# Shaping a minibinder for an NFACT RNA-binding domain

The binder covers a loop-rich surface on its target, an NFACT RNA-binding domain-containing protein from a viral metagenome. The patch mixes prolines and other nonpolar residues with exposed backbone, several lysines and an arginine.

Target sequence: MYTEVFNGNYHIRLGKKQQENDNIIRTSPQTALWFHLKDFPSAHAVVTNIVKPGVYDKEVIIRAASLVKDNAKQGVNNLQKLSVNYLPIKNVKRTEIPGQVILTKTPKTIHI

Starting minibinder, 68 residues: GDEDEELVREETLPLDSIDSEDYDIDLEASDGKWNLFDPFEFEGKTVYEYYRYDKKNNTLIFKYVERR

In silico complex, binder last:
């Protein structure tokens, strides 16, 4: 599992395996922000603001989306812009299949 | 008892600092009353994520409580 502190107040986690993707969601507050590629299989990333719950600036959104893109397989992520979906953990529900989720709202999308 | 809950964090934010529609926050139902999101697990403890609207100041208050 990849982790970093971004700009002091953001904790970013990225799963490297389906079990890690599942655990990241299970251990996140509902106000955390979840990230996944729109059109491809993808690692999951979650951003938590450890100071101001639910507050995310453009910089951290770009950083988390870039981490998801860069973690994708070679040839998919390195040479072109990709769409990355994001929305609060509150609207991401785990299924019985590890790493599989259902979104209960239309996600926002960033193109990087 | 009272000692099996520990306040971990409380933050007050202007209402416009978050997109309350993304969280289905009902401002009328949360005015002056604590409401609870689904809890999550952190370091083997259950963490309760509360929110409350303060209409007088137009703020959202978030409170996190660990239960042990």

All complexes here are computer models, so both structures and binding outcomes are predicted rather than measured. Mutations are always in the binder, and each variant is built on and compared with the current lead, initially the starting design.

## 1. Glu21Gly + Asp38Glu

Loop residue Glu21 grazes target Lys105, while Asp38 touches target Gln30 and forms a salt bridge with Lys93. Predicted binding is essentially unchanged, so the lead stays. Glu38 keeps both contacts, suggesting either acid fits, and Gly21 makes a backbone hydrogen bond to Lys105.

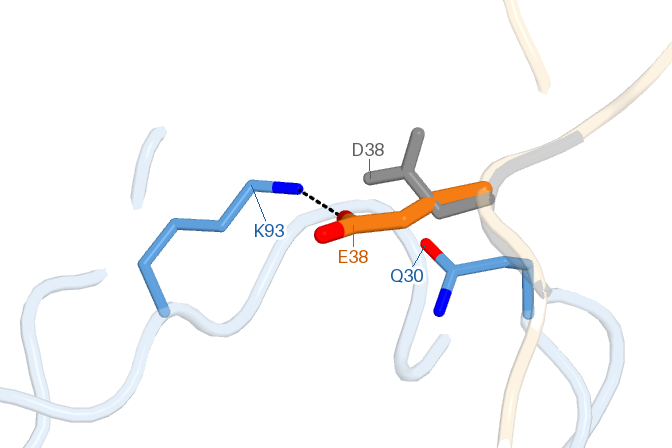
Asp38Glu beside target Gln30 and Lys93, with the old side chain gray, the new one orange and target residues blue. Here and below, any dashes link polar atoms that lie close in one sampled model; the text goes by what most predictions agree on, which may be fewer bonds.

## 2. Tyr23Trp + Phe40Trp

Loop residue Tyr23 sits against target Thr31, Pro88 and Lys90 and hydrogen-bonds to Thr31's backbone. Phe40, in strand 2, covers target Thr27, Ser28 and Pro29. The variant is expected to be a weaker binder and is dropped. Trp40 covers the same residues, but Trp23 loses the hydrogen bond and trades Lys90 for Gly54, making the missing hydroxyl a plausible cause.

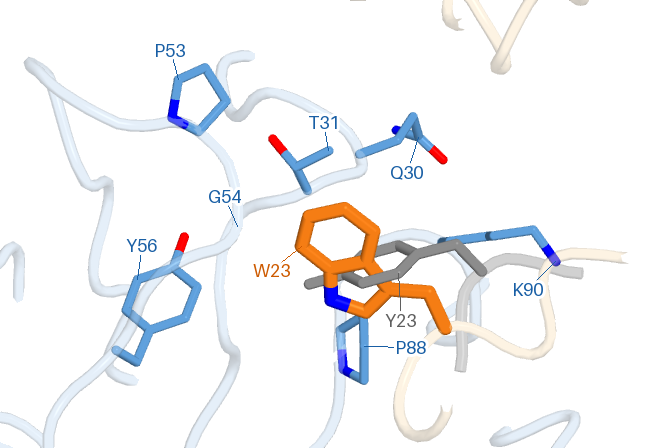
Tyr23Trp among target Thr31, Gly54, Pro88 and Lys90.

## 3. Ser17Gly + Phe40Tyr

Loop residue Ser17 brushes target Val55, and Phe40 lies across target Thr27 to Pro29. The prediction comes out about level, and neither mutation is kept. Tyr40 retains those partners, so the site appears to tolerate another aromatic ring.

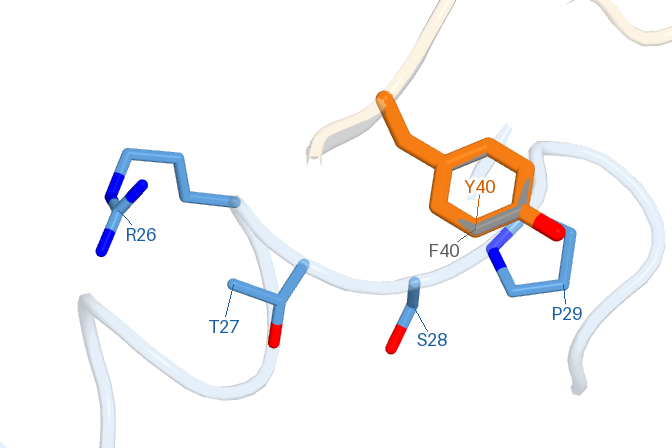
Phe40Tyr against target Thr27, Ser28 and Pro29.

## 4. Ile18Asn + Glu21Tyr

Loop residue Ile18 rests on target Gly54, while Glu21 hardly reaches target Lys105. The pair is predicted to weaken binding and is discarded. Tyr21 gains target Leu33, Tyr56, Tyr86, Pro88 and Lys108, but Asn18 has no stable partner and strand 1 loses some packing. Those losses may outweigh the new aromatic contacts.

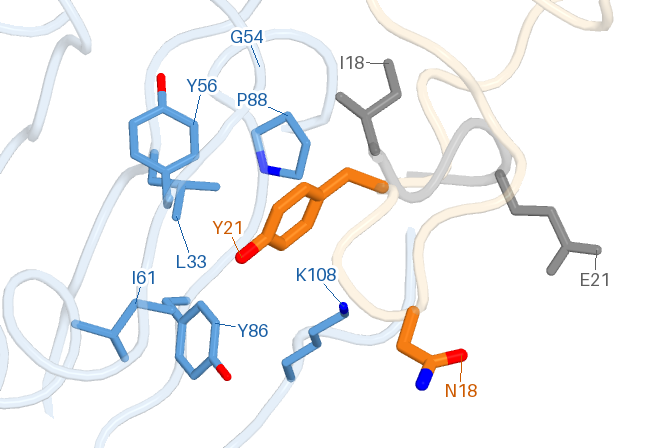
Glu21Tyr and Ile18Asn near target Leu33, Gly54, Tyr86 and Pro88, with the old binder overlaid on the new pose.

## 5. Tyr23Lys + Glu41Gln

Tyr23 hydrogen-bonds to target Thr31, and Glu41 in strand 2 pairs with target Arg26. This variant comes out far behind in the prediction and is rejected. No reliable pose emerges. Replacing a ring with a positive charge near target Lys90 could be costly, as could neutralizing the salt bridge.

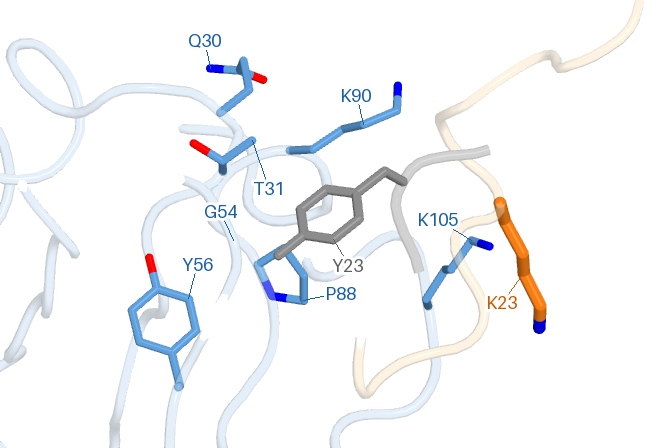
Tyr23Lys overlaid on the earlier pose, near target Thr31, Pro88 and Lys90.

## 6. Phe42His

Phe42, in strand 2, makes no consistent contact with the target. The mutation is predicted to strengthen binding and enters the current lead. His42 also stays off the interface. Binder Arg9 gains packing with target Pro53 and binder Asp24 loses packing with target Lys90, but these shifts do not explain the gain.

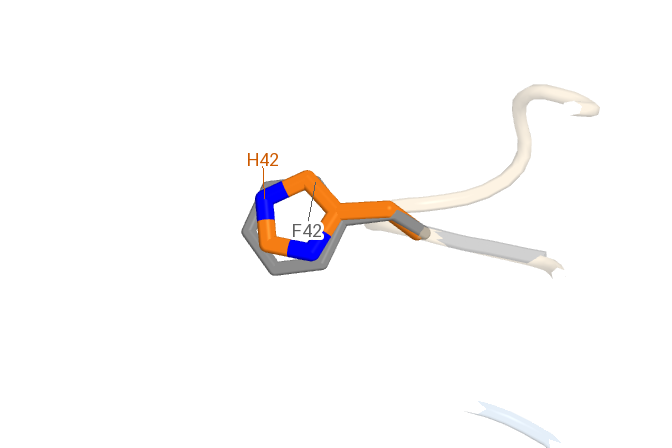
Phe42His, with no target residue close enough to draw.

## 7. Asp38Tyr

From its loop, Asp38 contacts target Gln30 and pairs with Lys93. The variant comes out behind in the prediction, so aspartate stays. Tyr38 still touches Gln30 but loses the salt bridge. Since glutamate is tolerated here, negative charge is probably what matters.

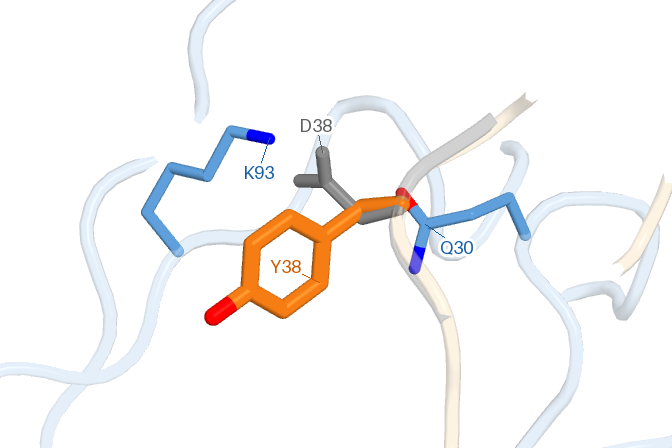
Asp38Tyr beside target Gln30 and Lys93.

## 8. Glu11Ile + Glu21Asp

Glu11, in strand 1, leans on target Pro53, and Glu21 skims target Lys105. Expected binding is about the same, leaving the lead in place. Ile11 still meets Pro53 and Asp21 remains peripheral, so neither seems to add anything.

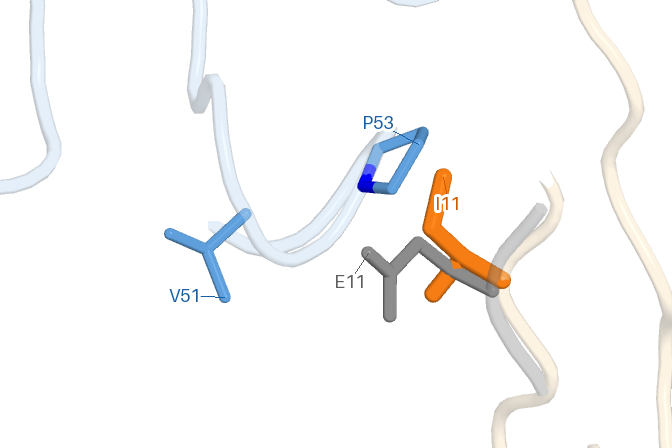
Glu11Ile near target Val51 and Pro53.

## 9. Phe37Gln + Tyr64Leu

Loop residue Phe37 lies against target Gln30 and Lys90. Tyr64, in strand 4, touches target Pro53 and hydrogen-bonds to Thr31. The variant is expected to be a much weaker binder and is set aside. It cannot be placed on the target with confidence. Lost aromatic packing is a likely cause, though either ring could be responsible.

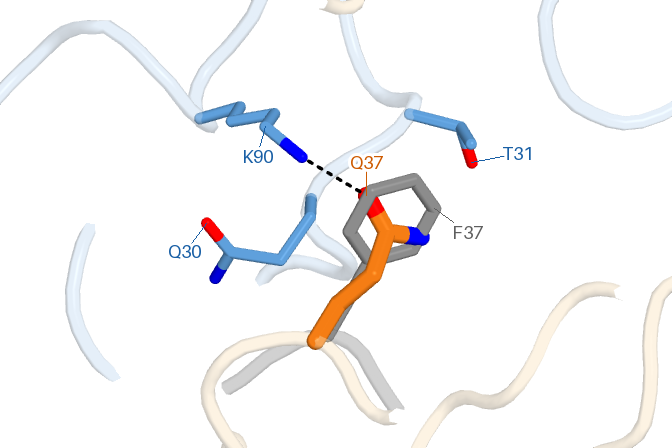
Phe37Gln near target Gln30, Thr31 and Lys90.

## 10. Asp24Glu + Tyr64Phe

Loop residue Asp24 forms salt bridges with target Lys90 and Lys105, while Tyr64 spans target Thr31 and Pro53. The pair is predicted to weaken binding sharply and is not kept. Glu24 pairs only with Lys90, and Phe64 keeps Pro53 without the hydrogen bond. Even conservative swaps can apparently upset polar geometry, although their separate effects are unknown.

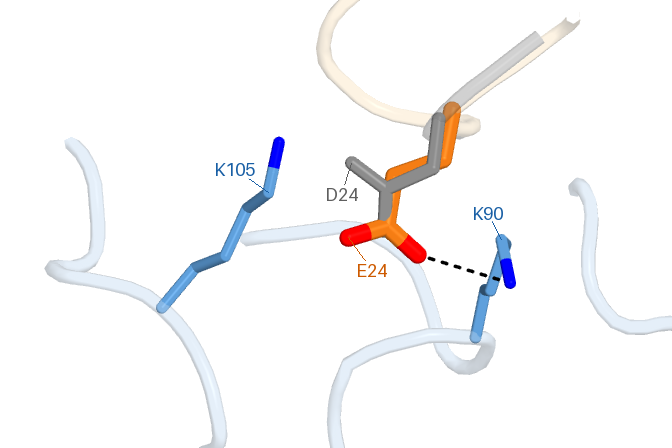
Asp24Glu with target Lys90 and Lys105.

## 11. Asp22Leu + Glu49Gln

Loop residue Asp22 touches target Pro88, pairs with Lys108 and makes a backbone hydrogen bond to Asn91. Glu49, in strand 3, contacts target Pro29 and hydrogen-bonds to Thr31 and Gln30's backbone. The variant falls far behind in the prediction and is dropped. Leu22 lies against Pro88 and Lys108 with no salt bridge, its backbone now bonding to Lys105. Gln49 keeps only the Thr31 bond. Polar losses at either site could account for the result.

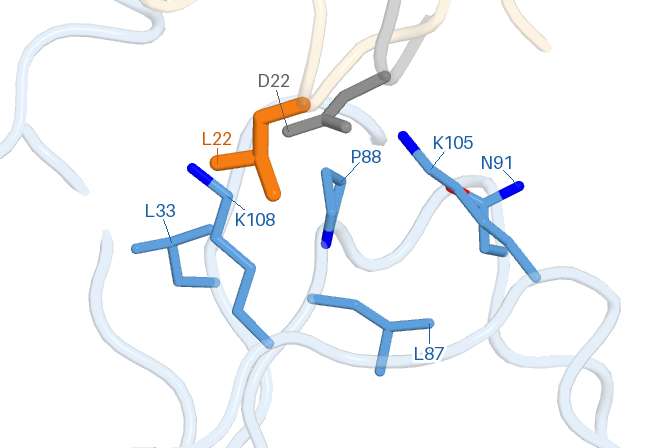
Asp22Leu near target Pro88, Asn91, Lys105 and Lys108.

## 12. Leu13Val + Asp22Trp

Leu13, in strand 1, rests on target Lys52 and Pro53, and Asp22 engages target Pro88, Asn91 and Lys108. This variant is expected to be a stronger binder and becomes the current lead. Val13 touches Lys52 and Val55, while Trp22 spreads over target Leu33, Tyr86, Leu87, Pro88 and Lys108. Its broad ring may repay the lost salt bridge better than leucine can, though Val13 could contribute. Binder Tyr64 loses its Thr31 hydrogen bond, suggesting that bond is dispensable.

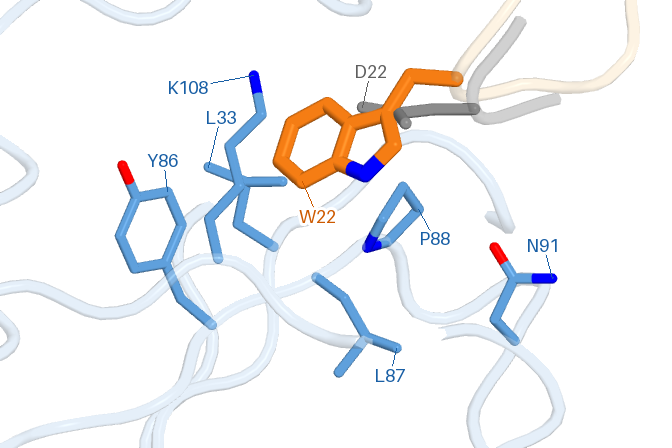
Asp22Trp against target Leu33, Tyr86, Leu87, Pro88 and Lys108.

## 13. Glu49Arg

Glu49 touches target Pro29 and hydrogen-bonds to Gln30 and Thr31. The mutation is predicted to weaken binding greatly, so glutamate stays. Modeling yields no convincing complex. Arginine is longer, positive and a hydrogen-bond donor, so it probably cannot replace a carboxylate against this loop.

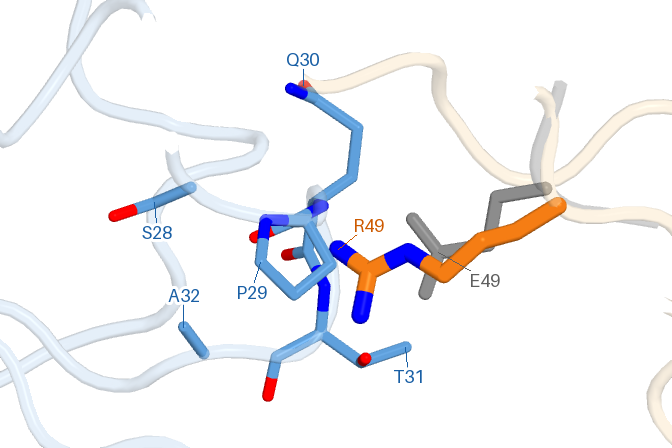
Glu49Arg overlaid on the earlier pose, beside target Pro29, Gln30 and Thr31.

## 14. Glu11Trp + Tyr23Asn

Glu11 contacts target Pro53, while Tyr23 touches target Pro88 and now hydrogen-bonds to the backbones of Thr31 and Gly54. The variant comes out far behind in the prediction and is discarded. Its pose is uncertain. Every variant replacing Tyr23 has fared worse, which points to that loss, although bulky Trp11 may also interfere.

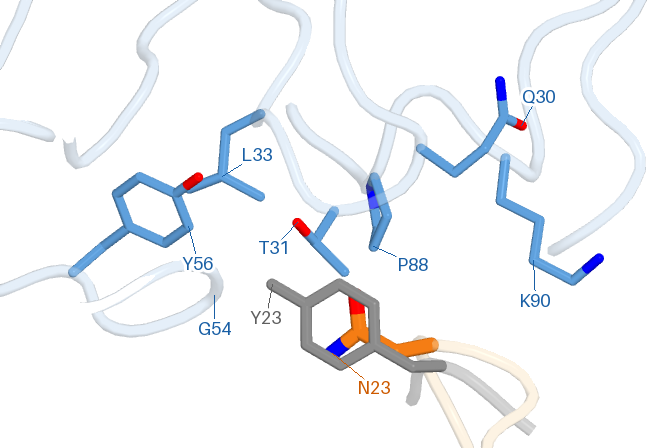
Tyr23Asn among target Thr31, Gly54 and Pro88.

## 15. Arg9Leu + Glu49Asp

Arg9, in strand 1, hydrogen-bonds to the backbones of target Asn49 and Ile50 and touches Ile50 and Pro53. Binder Glu49 holds target Pro29 to Thr31. Weaker binding is predicted, and the lead stands. Leu9 keeps only Pro53, and Asp49 only the Gln30 bond. Aspartate may be too short despite its charge, but the Arg9 losses could matter too.

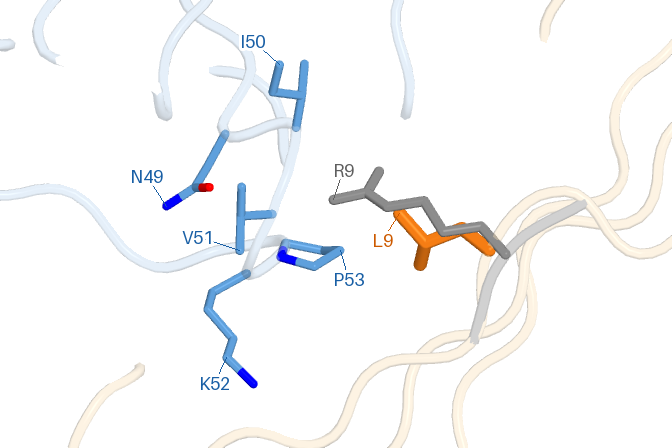
Arg9Leu near target Asn49, Ile50 and Pro53.

## 16. Glu11Leu + Ser17Glu

Glu11 sits on target Pro53, and Ser17 only grazes target Val55. The pair comes out ahead in the prediction and is kept. Leu11 covers target Val51 and Pro53, while Glu17 forms a salt bridge with target Lys52. Nonpolar packing and charge pairing on the same loop may both help.

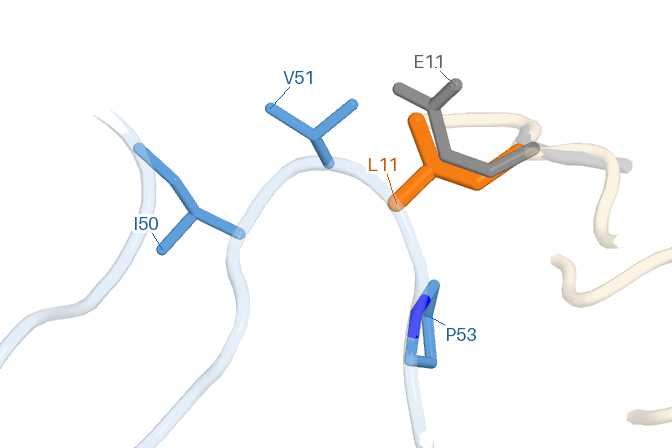
Glu11Leu beside target Ile50, Val51 and Pro53.

## What this target wants

The best design carries Glu11Leu + Leu13Val + Ser17Glu + Asp22Trp + Phe42His. It has a confidently modeled interface and is expected to be a much stronger binder than the start.

Final sequence: GDEDEELVRELTVPLDEIDSEWYDIDLEASDGKWNLFDPFEHEGKTVYEYYRYDKKNNTLIFKYVERR

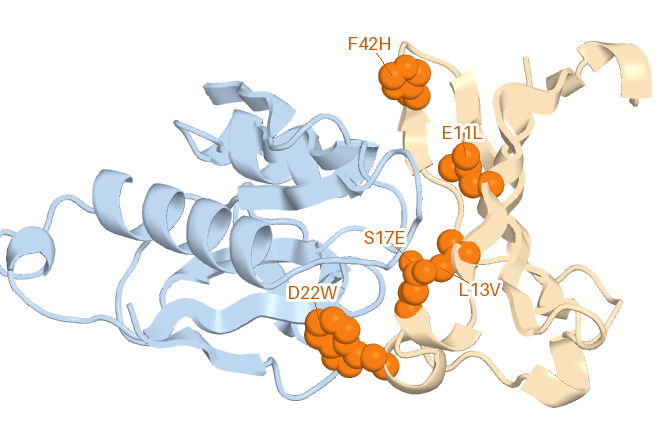
The final complex, with the target pale blue, the binder pale orange and side chains that differ from the start as orange spheres.

At target Pro29 to Thr31, the predictions favor binder Tyr23 and Glu49, apparently for tyrosine's ring and hydroxyl and glutamate's charge and reach. Aromatics at binder positions 37, 40, 62 and 64 supply surrounding packing. The favored design also lays Trp22 over the target's Leu33 and Tyr86 to Pro88 patch, with nonpolar Leu11, Val13 and Ile18 along target Val51 to Gly54.

Acids suit the target's positive charges in these models: binder position 17 faces Lys52, 24 faces Lys90 and Lys105, 38 faces Lys93, and 41 faces Arg26. Binder His42 is favored for reasons the contacts leave open.

The predictions argue most directly against arginine at binder position 49 and losing the acid at 38. Paired mutations also caution against replacing Tyr23, shortening or neutralizing Glu49, making Ile18 polar, removing the rings at 37 and 64, or combining Asp24Glu with Tyr64Phe.